Refining an antibody against a Bacillales head-tail adaptor protein

The starting design is an antibody Fv, a pair of heavy and light variable domains, that sits across several strands and neighbouring loops of a head-tail adaptor protein from Bacillales. Nothing here is measured in an experiment: the structures and binding effects are all computational predictions.

Target sequence: MRQFRFAGVVRKYFRPYTLVRDNGGNYVKGKWVPNEPERVQRSGSIQPISASLRATEGGNYTETDRMLYTTATHTTGEVIEYLDVQYTVNESPERDYSDINQYLLRKVVANAPI

Starting design: VH: QVQLTESGPGLVAPSQSLSITCTVSGFSLTDYAVHWVRQPPGKGLEWLVVIYSSGNAYYNSALKSRLSISKDNSKSQVFLKMNSLQTDDTAMYYCARLAQEDYWGQGTTLTVSS VL: DIELTQSPATLSVTPGDSVSLSCRASQSIGGFLHWYQQKSHESPRLLIKYATDLVSGIPSRFSGSGSGTDFTLSINSVETEDFGMYFCQQDGSRQRTFGGGTKLEIK

Predicted complex (target, then binder):
Amino acid sequence: MRQFRFAGVVRKYFRPYTLVRDNGGNYVKGKWVPNEPERVQRSGSIQPISASLRATEGGNYTETDRMLYTTATHTTGEVIEYLDVQYTVNESPERDYSDINQYLLRKVVANAPI
Amino acid sequence: QVQLTESGPGLVAPSQSLSITCTVSGFSLTDYAVHWVRQPPGKGLEWLVVIYSSGNAYYNSALKSRLSISKDNSKSQVFLKMNSLQTDDTAMYYCARLAQEDYWGQGTTLTVSS
Amino acid sequence: DIELTQSPATLSVTPGDSVSLSCRASQSIGGFLHWYQQKSHESPRLLIKYATDLVSGIPSRFSGSGSGTDFTLSINSVETEDFGMYFCQQDGSRQRTFGGGTKLEIK
């Protein structure tokens, strides 16, 4: 088994991504009208799901799923945007590096919150 | 194979409204954002609007009062509407997917003239 | 909206010259800057994403640098096929913007 103990090489490939946060809203005549979402810049590496993880989890992952490596902290259910594609943040079943955070990204489908 | 195709009226009188349609194939509107960009003859590119897979949209601030965007996921169509046309709205109108790899339509020419 | 100022407006060069094109943002956009090429009668084509990332299939003579407010597209040894318009574009905000463009033309 090959393990990456430090994130130094991965940080070399960090690129900007956007955290998209719900910014509240108001009821107008009984209908919820959301405010424009907040957009916050972050940096990380977003990569295809590893072959070992796809083999172990069998069918739980799609070709559109991604793994996010970042120094930022995220909560399950947060939305991020990378290259005009939005993803929901989920817990990663693996942790490949001891010094950075790792999250599973699932692509947002129609009718998602934001 | 990803394709985007614009269709519109070609010639429109001032003060009327533009309606143009982007028909996409090779990808789903539930998966990707679509942008509209225009280019007046001999001039630069002007970004107009993006509609995300969720249906959320963000507009060029200078044009927001005259623009609206919508889509029909099942028909793979994105609709741009612009009100109160003037001669300086004459341009080539493109729809595009700008995620990861860029895909542009060939554009449709709008001429605003009496 | 964030303004992008491209300079110079026109660059006249001989094939084989190396050139740099400037794009300056009115406020910091981190690395959310992308470069497009547009040749006559064609749709734009993405060259560089996120300031530095060369798009697959784009010749290695193209490179990008910068972050924050100052960005550069470099073309090492310009070829005849490189003449045309170059636009920077930012998506560091909800509203995207394009720069005004730099025309690269034969001297």
């Amino acid at each position: 088994m090959r393990q990456f103990r430090f994130a130094g090489v991965v940080r070399k490939y960090f690129r900007p991504y956007t955290l998209v946060r719900d910014n509240g809203g108001n009821y107008v005549k009984g209908k919820w009208v959301p405010n424009e979402p907040e957009r916050v810049q972050r940096s990380g590496s977003i990569q295809p799901i590893s072959a070992s993880l796809r083999a172990t989890e069998g069918g739980n992952y799609t070709e559109t799923d991604r793994m996010l490596y970042t120094t930022a902290t995220h909560t399950t259910g947060e939305v991020i945007e990378y290259l005009d594609v939005q993803y929901t943040v989920n817990e990663s079943p693996e942790r490949d590096y001891s010094d950075i955070n790792q999250y599973l990204l699932r692509k947002v489908v129609a009718n998602a919150p934001i | 194979q990803v394709q985007l195709t614009e269709s519109g009226p070609g010639l429109v009188a001032p003060s009327q409204s533009l309606s143009i349609t982007c028909t996409v194939s090779g990808f789903s509107l539930t998966d990707y954002a679509v942008h509209w960009v225009r280019q007046p003859p001999g001039k630069g590119l002007e970004w107009l609007v993006v509609i995300y897979s969720s249906g959320n949209a963000y507009y060029n601030s200078a044009l927001k009062s005259r623009l609206s965007i919508s889509k029909d996921n099942s028909k793979s169509q994105v609709f741009l509407k612009m009100n109160s046309l003037q001669t300086d709205d004459t341009a080539m109108y493109y729809c595009a997917r700008l995620a990861q790899e860029d895909y542009w339509g060939q554009g449709t020419t709008l001429t605003v003239s009496s | 909206d964030i303004e992008l100022t491209q300079s110079p407006a026109t660059l006249s060069v001989t094939p084989g010259d190396s050139v740099s094109l400037s794009c300056r943002a009115s406020q910091s956009i981190g690395g959310f800057l992308h470069w497009y090429q547009q040749k006559s009668h064609e749709s734009p084509r993405l060259l560089i994403k996120y300031a530095t990332d060369l798009v697959s299939g784009i010749p290695s003579r193209f490179s990008g640098s910068g972050s924050g407010t100052d960005f550069t597209l470099s073309i090492n040894s310009v070829e005849t096929e490189d003449f045309g318009m170059y636009f920077c574009q930012q998506d560091g905000s909800r509203q995207r913007t394009f720069g005004g463009g730099t025309k690269l033309e034969i001297k």

Numbering runs sequentially along each chain, without an antibody scheme. On the heavy chain, H35 and Y52 hydrogen bond to target D84 and E81 respectively, while heavy T30, D31 and Y32 rest against target A110, K107 and V85. On the light chain, F32 and Y50 cover the area around target P16. Light R96 forms salt bridges with target E81 and D84, light R94 with target E36, and light D53 with target R15. Each variant is made from the running best, initially this design, and compared with it.

Heavy Y52F decreases predicted affinity. The tyrosine, in CDR-H2, lies against target E81 and Q86 and hydrogen bonds to E81. Phenylalanine keeps the ring but lacks the hydroxyl, so losing that bond is a plausible cause, although the model cannot place this variant reliably. The starting design remains the running best.

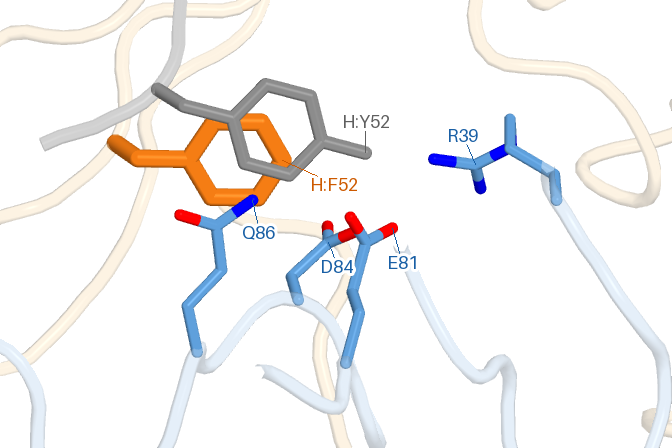
Heavy Y52F near target E81 and Q86, with the old side chain in gray, the new one in orange and target residues in blue. Here and below, any dashes link polar atoms that lie close in one sampled model; the text follows the consensus of the predictions, so the two can differ.

Light R94Y makes the design more likely to bind, by the model, and becomes the running best. In CDR-L3, the arginine pairs with target E36 and hydrogen bonds to the backbone of target P37, but it also lies against the positive target R39. Tyrosine gives up those bonds and rests on P37 and R39, while heavy N56 loses touch with target I114. A neutral ring may suit the surfaces of proline and arginine better than another positive charge does.

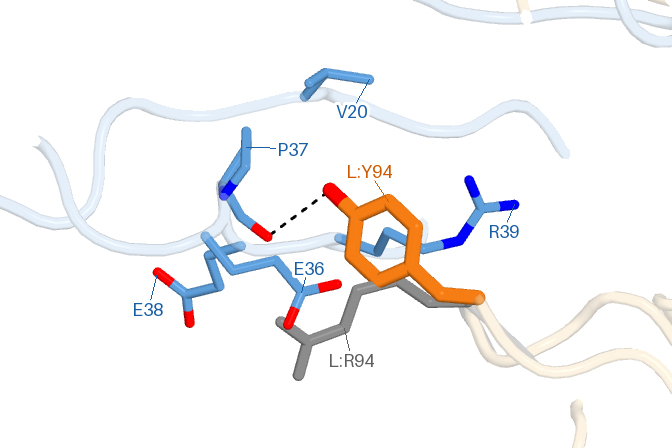
Light R94Y beside target E36, P37 and R39.

With heavy D31W, predicted affinity falls, and the mutation is dropped. The CDR-H1 aspartate touches target K107; tryptophan keeps that contact and also reaches target T64. The extra surface may not make up for removing a negative charge beside a lysine.

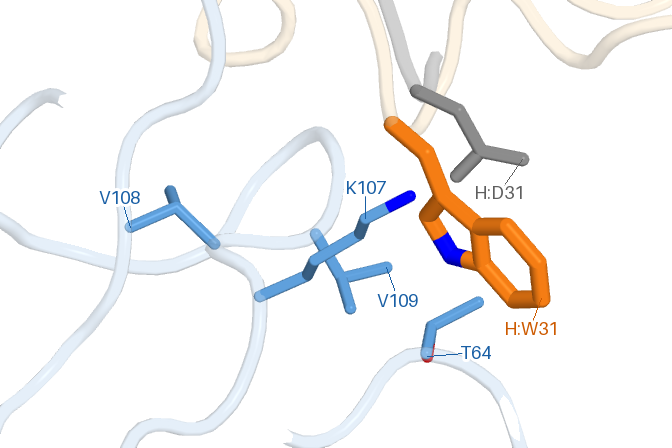
Heavy D31W with target T64, K107, V108 and V109.

Heavy Y58L leaves the design less likely to bind, by the model. This CDR-H2 tyrosine leans on target E36, whereas leucine only grazes target E36 and R39. Elsewhere, heavy K64 gains a salt bridge to target E36 and heavy D31 a backbone hydrogen bond to target K107, but heavy Y32 parts from target V85 and light Y94 from target P37. The lost packing seems to outweigh the new bonds, and tyrosine stays.

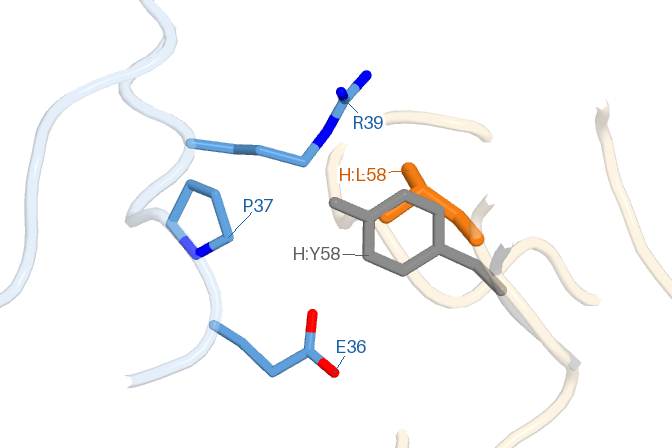
Heavy Y58L next to target E36, P37 and R39.

Heavy D31E/L98R increases predicted affinity, and both mutations join the running best. In CDR-H3, leucine hardly reaches target D84, while arginine lies against it and forms a salt bridge. At heavy 31, glutamate preserves the negative charge by target K107 and extends to target V109. Heavy Y32 also gains a hydrogen bond to target K107. The new charge pair is an appealing explanation, but this variant cannot divide the credit between the mutations.

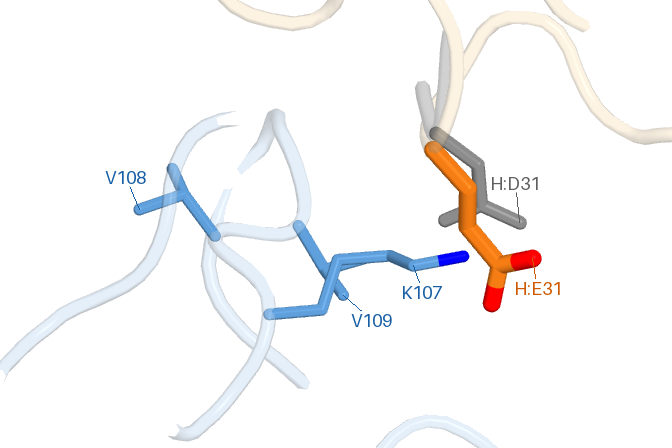
Heavy D31E alongside target K107, V108 and V109.

Predicted affinity decreases with light Y94E, so the running best is unchanged. Glutamate touches target E36, P37 and R39, as the tyrosine now does, and adds a salt bridge to R39. Heavy Y58 also gains contact with target P37, and light Q95 a hydrogen bond to target E36. These contacts do not explain the decline; losing the broad ring or placing an acid near target E36 might.

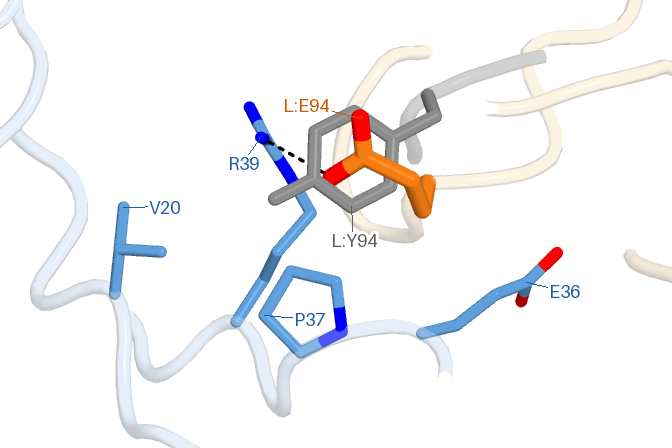
Light Y94E among target V20, E36, P37 and R39.

Combining heavy R98L with light Y94D makes binding far less likely, by the model, and neither is kept. There is no dependable structure to inspect. Chemically, going back to leucine rules out that position's salt bridge to target D84, and aspartate offers a short acid where a ring covered target E36, P37 and R39. Either change could contribute.

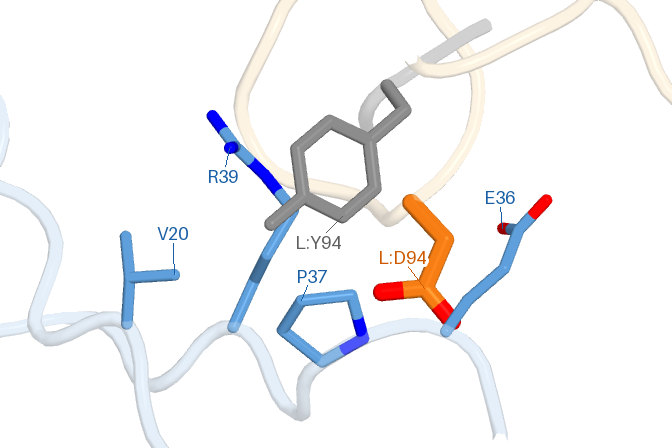
Light Y94D with target V20, E36, P37 and R39.

Heavy Y32G/Y52Q sharply decreases predicted affinity. Glycine at heavy 32 loses the tyrosine's hydrogen bond to target K107 and most of its contact with target V85. Glutamine at heavy 52 still hydrogen bonds to target E81 and adds a bond to target Q86, as does light Y94, but heavy 52 no longer packs against E81. Heavy T30, E31 and Y58 also lose contacts with target A110, K107 and E36 respectively. This suggests that one or both rings help seat the heavy chain, and both are retained.

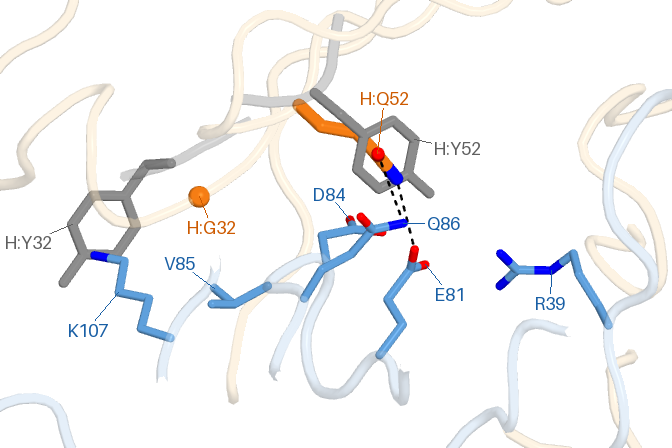
Heavy Y32G/Y52Q near target E81, V85, Q86 and K107.

Heavy S53F together with light Y94W raises predicted affinity, giving a new running best. In CDR-H2, serine merely brushes target V108 and A110, whereas phenylalanine settles against target Q86, V108, V109 and A110. Tryptophan keeps the tyrosine's contacts, extends to target V20 and hydrogen bonds to the backbone of target P37. Next door, light Q95 bonds to target E36. Both larger side chains appear to cover more nonpolar surface, though their separate contributions are unknown.

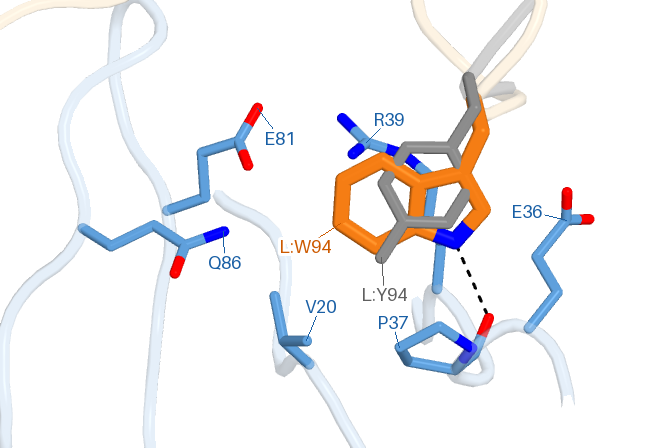
Light Y94W beside target V20, E36, P37 and R39.

The light R96Q variant is much less likely to bind, by the model, and is set aside. The CDR-L3 arginine forms salt bridges with target E81 and D84 despite sitting near the positive target R39. Neutral glutamine would remove the attraction and the repulsion alike. Its placement is uncertain, but the result suggests that the attraction matters more.

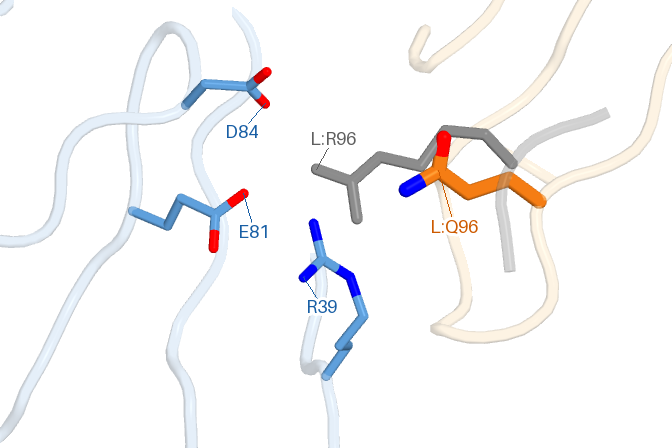
Light R96Q with target R39, E81 and D84.

Heavy F53Y leaves predicted affinity about the same. Either ring contacts target Q86, V108, V109 and A110, and in this variant heavy Y32 also packs against target K107. The added hydroxyl seems tolerated without offering a clear benefit, so the running best keeps phenylalanine.

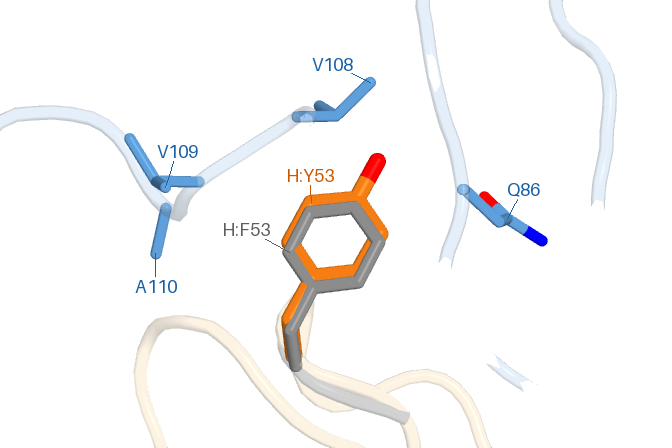
Heavy F53Y against target Q86, V108, V109 and A110.

Light G31N/G92L lowers predicted affinity. The glycines, in CDR-L1 and CDR-L3, have only faint contact with target P16 and R39 respectively. Asparagine sits against P16, while leucine touches target Q41 and hydrogen bonds through its backbone to R39. The added contacts do not account for the outcome. One or both loops may need glycine's backbone freedom, and both glycines stay.

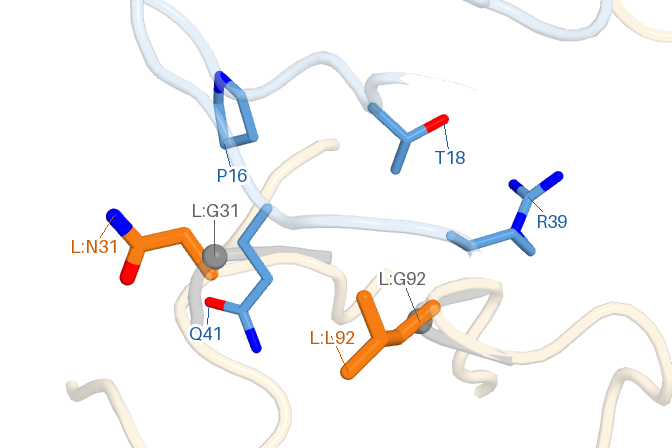
Light G31N/G92L near target P16, T18, R39 and Q41.

Heavy Y32K paired with light D91Y brings a large decrease in predicted affinity, and the pair is discarded. The model gives no trustworthy arrangement for this complex. Lysine replaces a ring that touches target V85 and bonds to target K107, and it could repel K107. In CDR-L3, light D91 makes a backbone hydrogen bond to target R39 and sits near the like-charged target D84. Tyrosine would relieve that repulsion but might crowd the site.

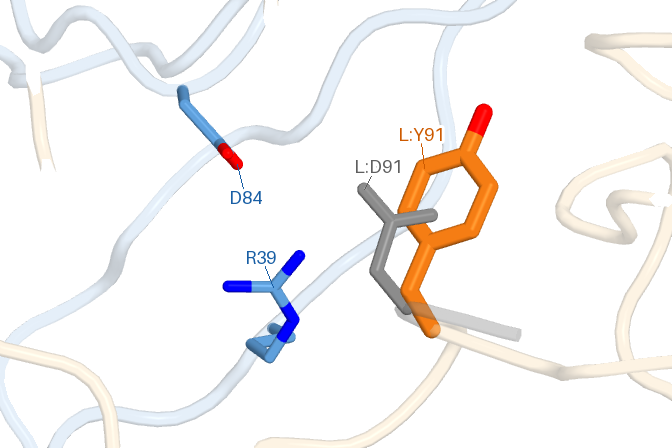
Light D91Y with target R39 and D84.

With heavy A99M and light W94Q, the model finds binding far less likely, so neither carries forward. In CDR-H3, alanine only skims target L83 and V85, while methionine presses against target L83 and D84. Glutamine hydrogen bonds to target R39 but gives up the tryptophan's hold on target V20 and P37. Heavy T30 also loses its contacts with target A110, and heavy E31 its packing against target K107. Ring loss, a shift caused by the bulkier methionine, or both could be responsible.

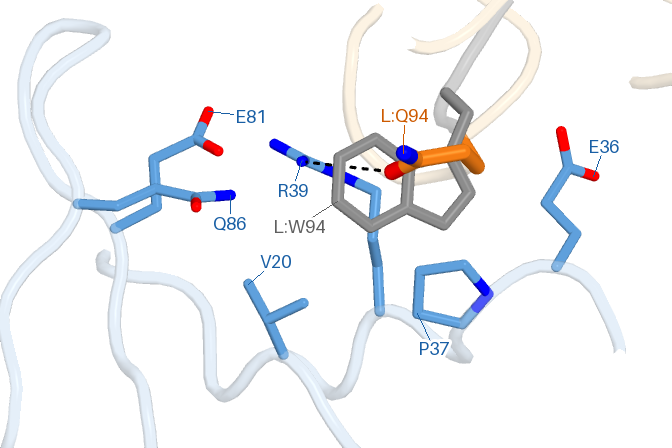
Light W94Q among target V20, E36, P37 and R39.

Predicted affinity drops with heavy F53A/R98T, and the running best stands. Alanine scarcely reaches target V108 and A110, in the patch that phenylalanine covers. Threonine offers target D84 a hydrogen bond in place of arginine's salt bridge, and heavy Q100 gains contact with target L83. These replacements apparently fall short of the ring and charge together.

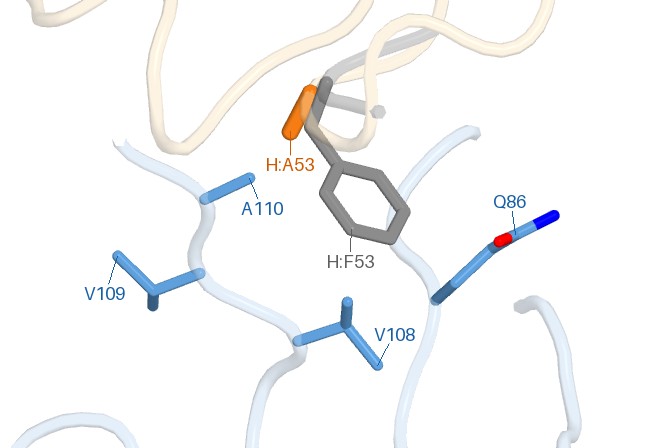
Heavy F53A beside target Q86, V108, V109 and A110.

Heavy Y52K makes the design much less likely to bind, by the model, and is not adopted. Lysine might seem a natural partner for target E81, but it replaces a ring that lies against target E81 and Q86 and carries a hydrogen-bonding hydroxyl. No reliable structure emerges, so it is only an inference that this site favors tyrosine's shape and hydroxyl over an opposite charge.

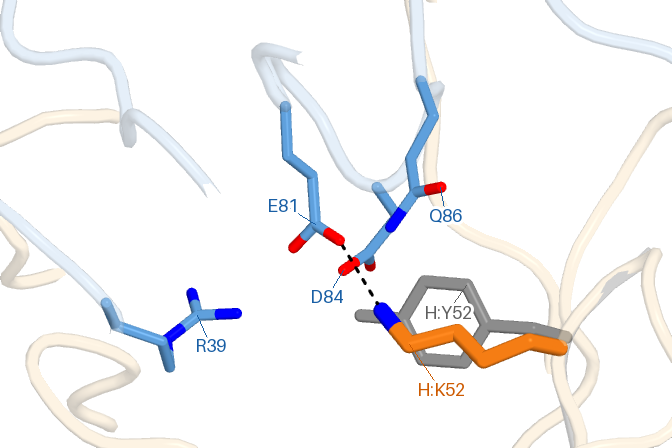
Heavy Y52K near target R39, E81, D84 and Q86.

The overall best design carries heavy D31E/S53F/L98R and light R94W. Its predicted affinity is far higher than that of the starting design, and its interface is modelled with confidence.

Final design: VH: QVQLTESGPGLVAPSQSLSITCTVSGFSLTEYAVHWVRQPPGKGLEWLVVIYFSGNAYYNSALKSRLSISKDNSKSQVFLKMNSLQTDDTAMYYCARRAQEDYWGQGTTLTVSS VL: DIELTQSPATLSVTPGDSVSLSCRASQSIGGFLHWYQQKSHESPRLLIKYATDLVSGIPSRFSGSGSGTDFTLSINSVETEDFGMYFCQQDGSWQRTFGGGTKLEIK

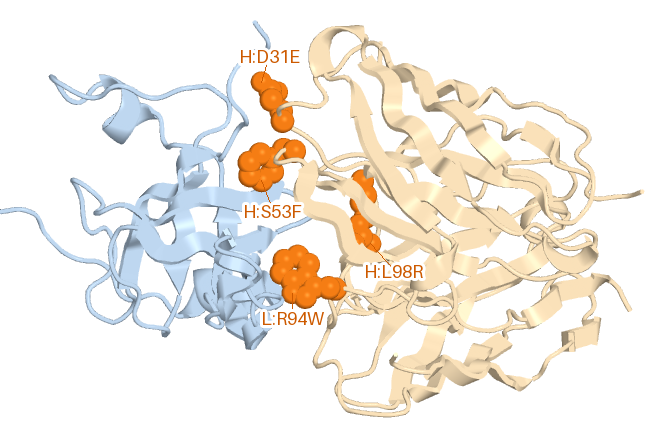
The whole final complex, with the target in pale blue, the binder in pale orange and side chains that differ from the start as orange spheres.

Against this target, the predictions favor positive side chains at light 96 and heavy 98, facing the target's acids. Light R96 bridges target E81 and D84, and heavy R98 pairs with D84 alongside a hydrogen bond from heavy H35. An acid suits heavy 31, where glutamate forms a salt bridge with target K107 in the final model.

Around these charges, the predictions favor aromatic rings: tyrosine at heavy 52 and 58, phenylalanine or tyrosine at heavy 53 over target V108 to A110, and a ring at light 94 over target P37 and R39, with tryptophan also reaching target V20. The best design keeps heavy Y32 by target V85 and K107. Heavy T30 and light F32, Y50 and D53 also carry the interface, though no variant tests them.

The changes to avoid, by the model, are neutralizing light R96, trading the tested rings for smaller or charged side chains, and enlarging light G31 and G92 together. An added salt bridge or hydrogen bond is no guarantee of higher predicted affinity here, especially when it costs a well-placed ring.